A phenylalanine in one of the target's loops, contacted by three binder helices, is the landmark of this site on 7,8-dihydro-8-oxoguanine-triphosphatase from Actinomycetota. Every complex described here is a computed model, and every outcome is a prediction drawn from such models.

Target sequence: MTDKYLAYGRLIRGGKILFLRRRPGSFLGGHWELPGGTVEPGEPPPATAVREFAEETGLTVRITGERGAHSWDDVEGRPMRIHATVYALAEDEPGDVVLNPDEHDAFAWYTPEEAAVLDLASHFRQSLED

Starting minibinder, 89 residues: SRSPRFRRAVELSKRLKNPKIRAAFERLLDIVEAGGPGADEKMANILNAVVRIATKEDPRVEEVLHALAAATDGKPEDVMFSLLAYLAR

Computed backbone of the complex, before any changes:
Amino acid sequence: MTDKYLAYGRLIRGGKILFLRRRPGSFLGGHWELPGGTVEPGEPPPATAVREFAEETGLTVRITGERGAHSWDDVEGRPMRIHATVYALAEDEPGDVVLNPDEHDAFAWYTPEEAAVLDLASHFRQSLED
Amino acid sequence: SRSPRFRRAVELSKRLKNPKIRAAFERLLDIVEAGGPGADEKMANILNAVVRIATKEDPRVEEVLHALAAATDGKPEDVMFSLLAYLAR
Repeated sequence: MTDKYLAYGRLIRGGKILFLRRRPGSFLGGHWELPGGTVEPGEPPPATAVREFAEETGLTVRITGERGAHSWDDVEGRPMRIHATVYALAEDEPGDVVLNPDEHDAFAWYTPEEAAVLDLASHFRQSLED
Repeated sequence: SRSPRFRRAVELSKRLKNPKIRAAFERLLDIVEAGGPGADEKMANILNAVVRIATKEDPRVEEVLHALAAATDGKPEDVMFSLLAYLAR
């Protein structure tokens, strides 16, 4: 059994949350997600969220809290347990979003109500209502 | 020349009950064997169609899809093998 850790960030501006859209031609292309990614060996999960947020959006952010954690077993045939944590983020100064087009082709600021009707992973949905 | 993982996938694909899903995995296995430029995008498109069908049949599949994408870093060949094993269970 192997554990894999994912860290994501929720950034709010004016009551809206930043989401990124997975590029066409990828698995789950067109699905919306929070910025984030795999925790690297030796990296604290909050640091992952900050690093991935900068890589994927160009924004500099800091941790203000934890919004939720979700764990599940991987699919049959792979002995892996996955842990996803969503962190609350803040900016000292709002910046411009600059995407990495190799990963995402769009971004949008959605209210929790707007986000609730998107094709989102369940572990992101938990963080909408906190 | 075929890997043990590939041989198991061929066996598992025969266990799929939905004929559209089974045909999609047969096509995916052909792409894996042939390889070549654009294979990943072709596989991703077919896998995305499979997930739409599978989720309609069982909404619990939606949770697995995102976990699977994260676990495989979205690499289509790895997604294909793991999703097949899940659906054929």

That phenylalanine, target F27, meets binder L47, N48 and V51 on helix 3, A69 on helix 4 and V79 on helix 5. Helix 4 also reaches target K4, W72, V75 and the stretch from L120 to S122. Each candidate is made from and compared with the baseline, the best design so far.

The first candidate combines A67T and L68I on helix 4, where the alanine rests against target W72 and the leucine against target V75. It scores above the starting design, and both changes enter the baseline. T67 hydrogen-bonds to target W72 and touches D74 and V75, while I68 keeps the V75 contact and binder Y86 loses it. The added hydrogen bond may help, though neither change is tested alone.

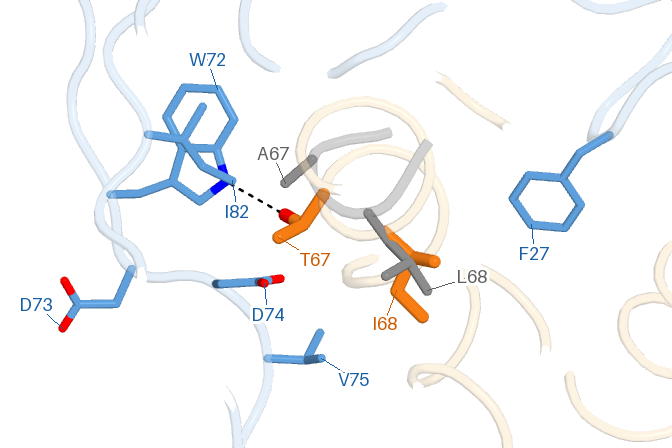
A67T and L68I near target F27, W72, D74 and V75, with old side chains in gray, new ones in orange and target residues in blue. Only one of the repeated predictions is pictured each time, with dashes for its possible hydrogen bonds; the text follows the consensus of the predictions, so the two can differ.

A44D and H66R alter a helix 3 alanine lying against target S26 and a helix 4 histidine lying against target L120 and A121. The pair comes out far behind in the prediction. Both positions keep their partners, and R66 bonds to the L120 backbone, but binder E41 loses target G25, and binder L47 and N48 stop packing against F27. A looser hold on that loop may be the cost.

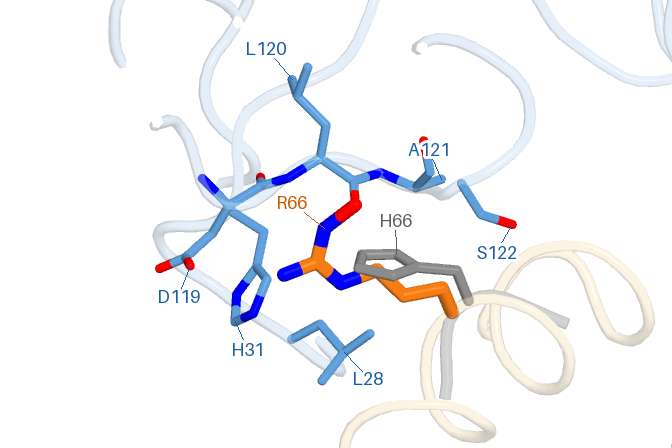
H66R beside target L28, H31 and D119 through S122.

N48W replaces the helix 3 asparagine that touches target F27 and hydrogen-bonds to the backbone of S26 and L28. The change is predicted to be strongly deleterious. The binder can no longer be placed reliably, probably because a bulky indole cannot reproduce the small amide's bonds to the loop.

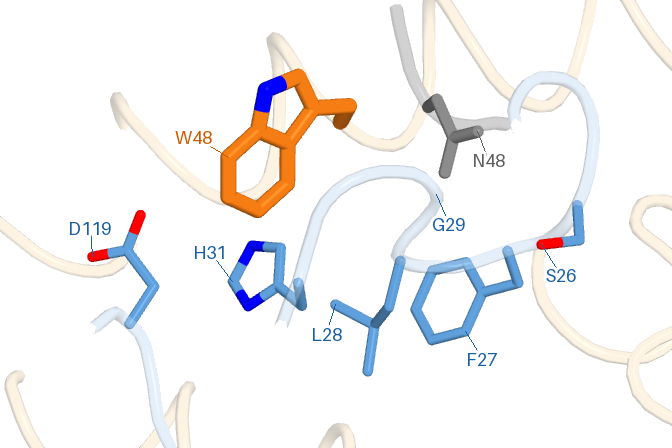
N48W at the target loop from S26 to G29.

A71M and S82R change a helix 4 residue whose backbone bonds to target K4 and a helix 5 serine bonded to target R78. This candidate scores far below the baseline. M71 contacts target I82 and R82 forms a salt bridge with target D74, but the binder shifts and helix 4 loses contacts with target V75, L28 and L120. One or both longer side chains may not fit the original arrangement.

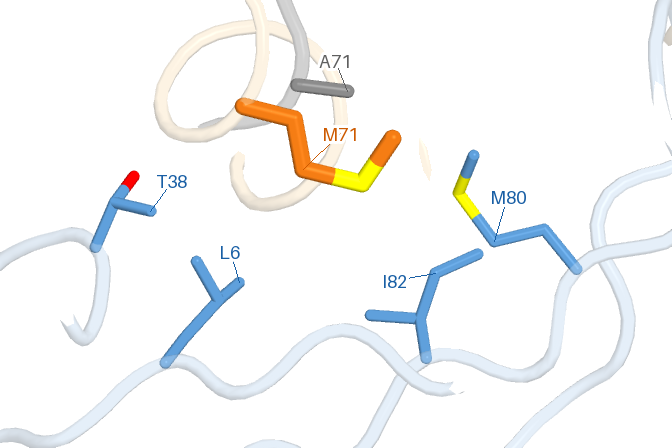
A71M near target L6, T38, M80 and I82, with the old binder laid onto the new pose.

H66Y and V79Y put tyrosines in place of the histidine beside target L120 and A121 and the valine beside target F27. Together they are predicted to be strongly deleterious. Y66 adds contact with target L28 and a hydrogen bond to H31. Y79 stays on F27, but binder N48 and V51 lose that ring, suggesting crowding there, although either change could be responsible.

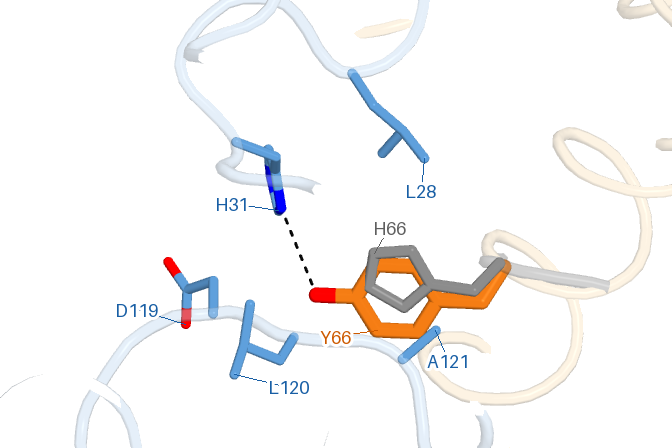
H66Y among target L28, H31, L120 and A121.

H66M changes only that histidine, again starting from its contacts with target L120 and A121. It scores below the baseline. The methionine lies against target H123 instead, and binder T67 gains target I82. A flexible chain may substitute poorly for a flat ring here.

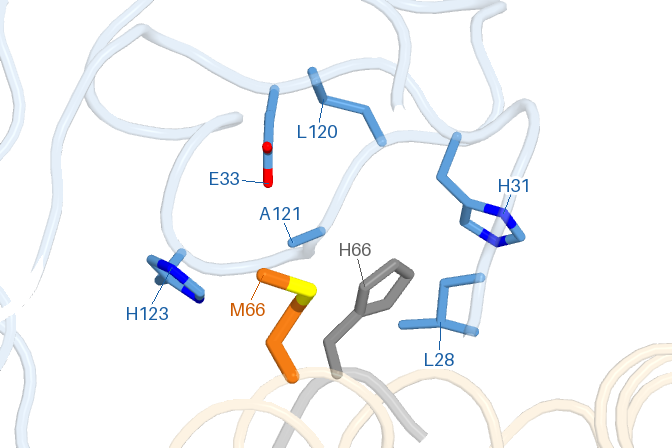
H66M with target L120, A121 and H123.

N45Q lengthens a helix 3 residue that grazes target G25, while I68L restores leucine at a position touching target V75. The candidate comes out behind in the prediction. Q45 finds no lasting partner, L68 only brushes target F27, and binder E41 trades target G25 for a salt bridge with R23. Lost packing against V75 is a plausible cause, but N45Q may contribute.

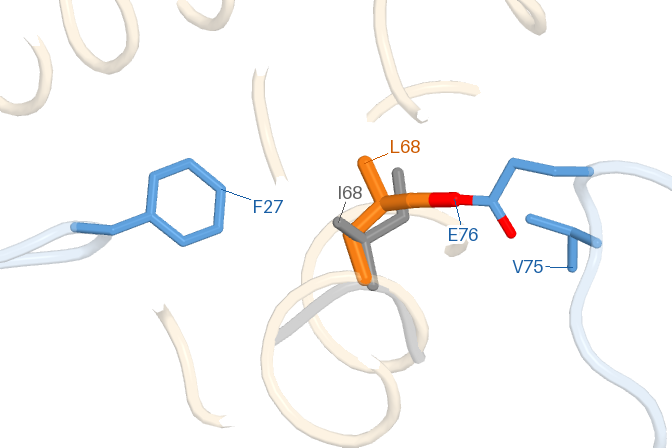
I68L near target F27, V75 and E76.

A70W enlarges a helix 4 alanine whose backbone bonds to target K4. It is predicted to be deleterious. The tryptophan keeps that bond, adds one to target Y8 and contacts L6, Y8, W72, I82, A84 and F124. However, binder T67 loses both its bond and its packing with W72, and binder H66 loses target A121. The large ring seems to gain its contacts at its neighbors' expense.

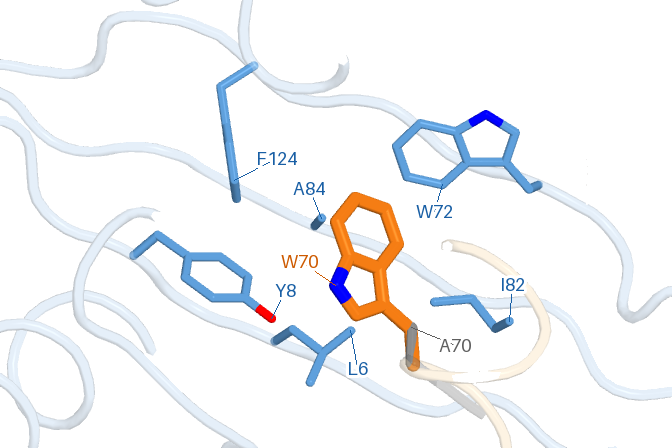
A70W among target L6, Y8, W72, I82, A84 and F124.

L65A trims a helix 4 leucine that leans on target L28. It comes out ahead in the prediction and joins the baseline. A65 touches target F27, binder H66 picks up L28, and binder E63 gains a hydrogen bond to target S122. Removing bulk probably lets the surrounding helix settle more comfortably.

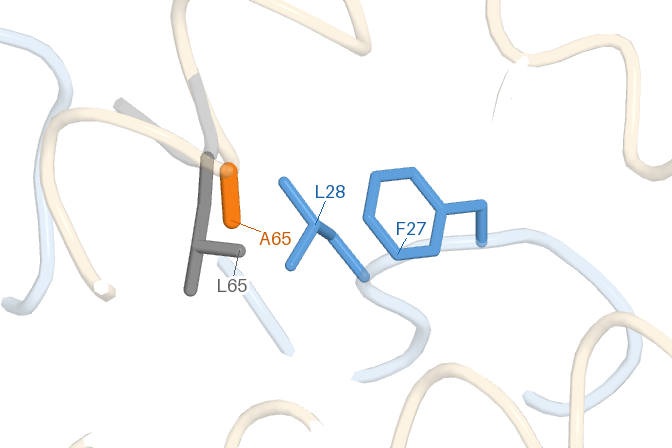
L65A beside target F27 and L28.

E63A removes the helix 4 glutamate that now bonds to both the backbone and the side chain of target S122. The candidate scores far below the baseline, and the model yields no dependable placement. Alanine's side chain cannot accept those hydrogen bonds, so the carboxylate likely serves as an anchor.

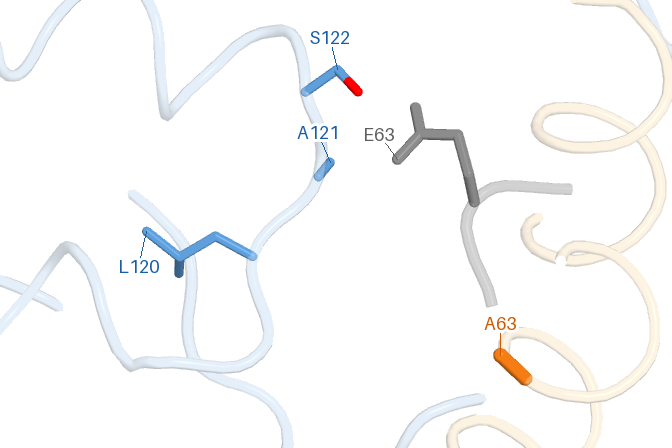
E63A near target L120, A121 and S122, with the variant laid onto the earlier design's pose.

T67Q exchanges the threonine that bonds to target W72 and sits against W72 and D74. The change is predicted to be beneficial and is carried forward. Q67 rests on W72 without the hydrogen bond. Elsewhere, binder R5 gains a salt bridge with target E76, H66 reaches target D119 and A70 meets W72, while A65 loses target F27 and S82 its bond to target R78. The benefit may come from this wider adjustment.

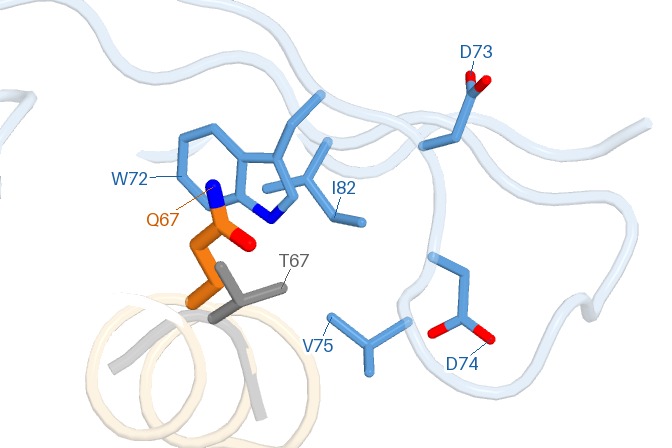
T67Q with target W72, D74, V75 and I82.

V79A and F81D, both on helix 5, replace a valine against target F27 and a phenylalanine that skims target E76. They score below the baseline. A79 still touches F27, D81 has no stable contact, and binder R5 and S82 both lose their links to E76. An added negative charge near that glutamate may be unfavorable, though its effect cannot be separated from the smaller side chain at 79.

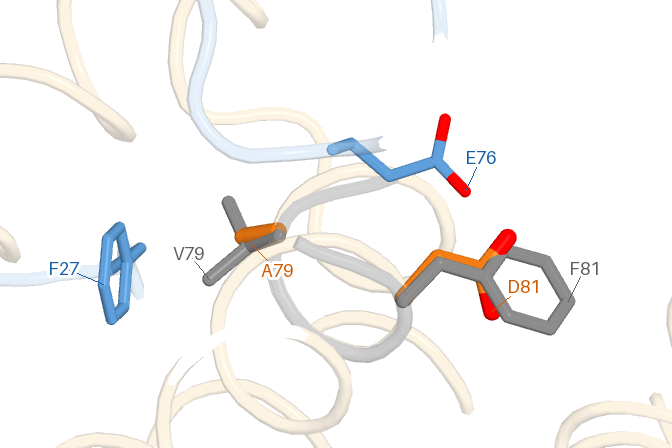
V79A and F81D with target F27 and E76.

F81Y adds a hydroxyl to the same phenylalanine at the fringe of target E76. It is predicted to be neutral, and the baseline keeps F81. The tyrosine's contact is equally faint, so the hydroxyl appears to add little.

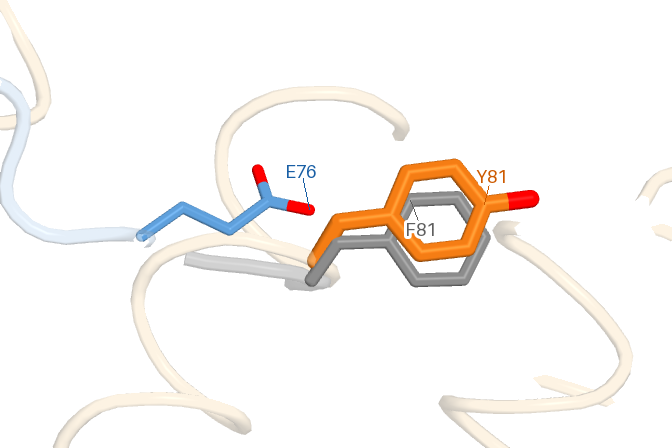
F81Y beside target E76.

H66W replaces a histidine that by now contacts target L28, D119, L120 and A121 and hydrogen-bonds to D119. It scores about level with the baseline and is not adopted. W66 bonds to the D119 backbone and extends to target R22, H31, E33 and F124. Both residues offer a ring with an NH donor, which may matter more than the extra reach.

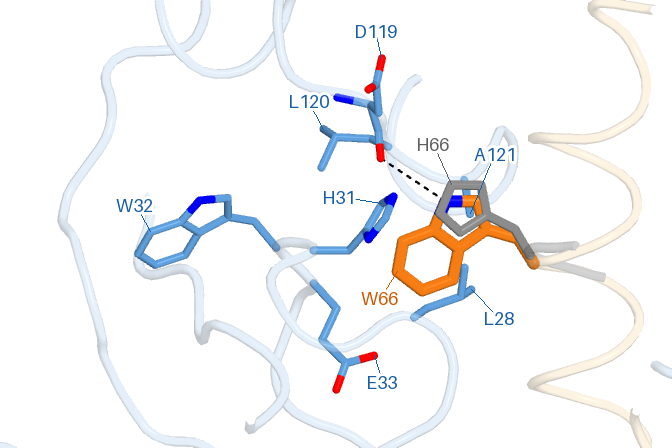
H66W among target L28, H31, E33 and D119 through A121.

Y86L changes a helix 5 tyrosine resting on target V75. The candidate comes out roughly even in the prediction, so Y86 stays. Leucine hardly reaches V75 and binder S82 loses its bond to target E76, but binder R89 gains one to the V75 backbone, perhaps offsetting the losses.

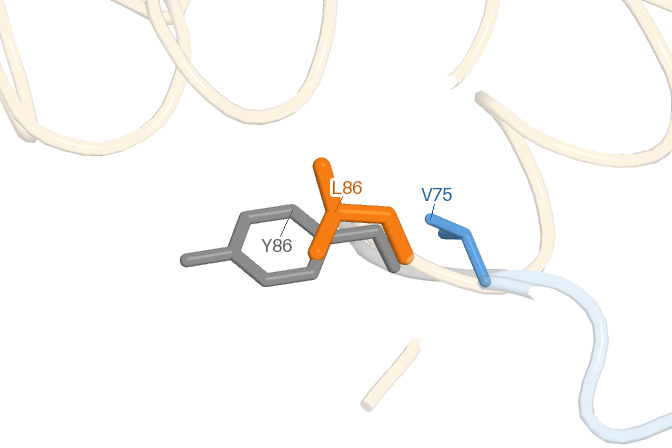
Y86L beside target V75.

D73K reverses the charge of a binder loop residue that forms a salt bridge with target K4 and a hydrogen bond with T38. It is predicted to be neutral and is left out. The lysine loses both interactions and only grazes T38. The contacts do not explain why this costs so little.

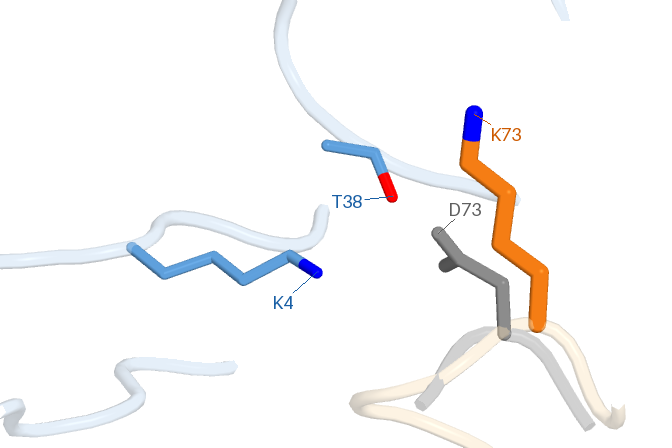
D73K near target K4 and T38.

A70K and S82T replace the alanine against target W72 and the serine bonded to target E76. The pair comes out far behind in the prediction. K70 contacts target L6 and Y8 and pairs with E33, but sits close to the positive R22. T82 has no lasting contact, the binder shifts, and its R5 loses the salt bridge to E76. As with tryptophan, bulk at 70 may be disruptive, although S82T could share the blame.

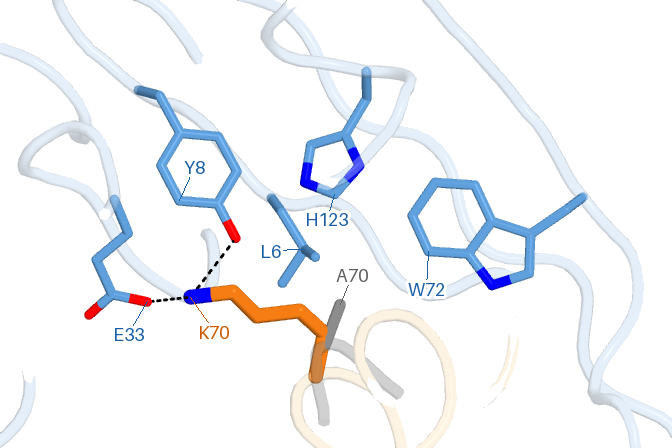
A70K among target L6, Y8, E33, W72 and H123.

The best design overall is the baseline reached with T67Q, carrying L65A, A67Q and L68I relative to the start. It scores far above the starting design, and its interface is modeled with confidence.

Final sequence: SRSPRFRRAVELSKRLKNPKIRAAFERLLDIVEAGGPGADEKMANILNAVVRIATKEDPRVEEVAHQIAAATDGKPEDVMFSLLAYLAR

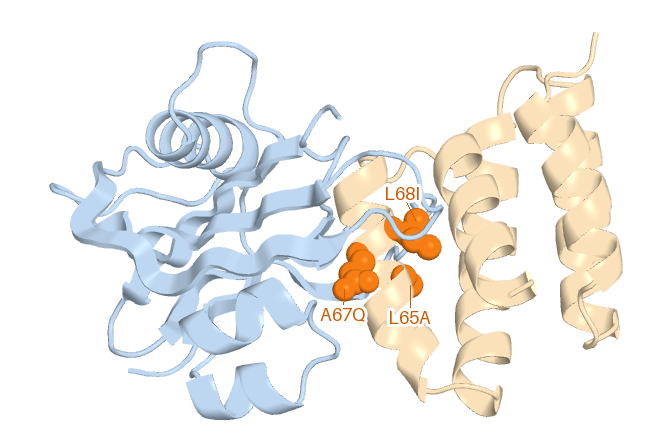
The final complex, with the target in pale blue, the binder in pale orange and side chains that differ from the start as orange spheres.

The predictions favor a binder with two polar anchors: a small amide at 48 for the backbone flanking target F27, and a carboxylate at 63 for target S122. Around F27, the favored design keeps modest aliphatic side chains, binder L47, V51, A69 and V79. On helix 4, the predictions prefer alanine to leucine at 65, histidine or tryptophan at 66, glutamine at 67 against target W72, and alanine at 70. Isoleucine at 68 against target V75, alanine at 71 and serine at 82 also look suitable, on the weaker evidence of paired changes.

Binder positions 73, 81 and 86 each tolerate the single change tried there. What the predictions disfavor is removing either anchor, or adding long side chains that gain contacts of their own while displacing those at target F27, W72 and the D119 to S122 stretch.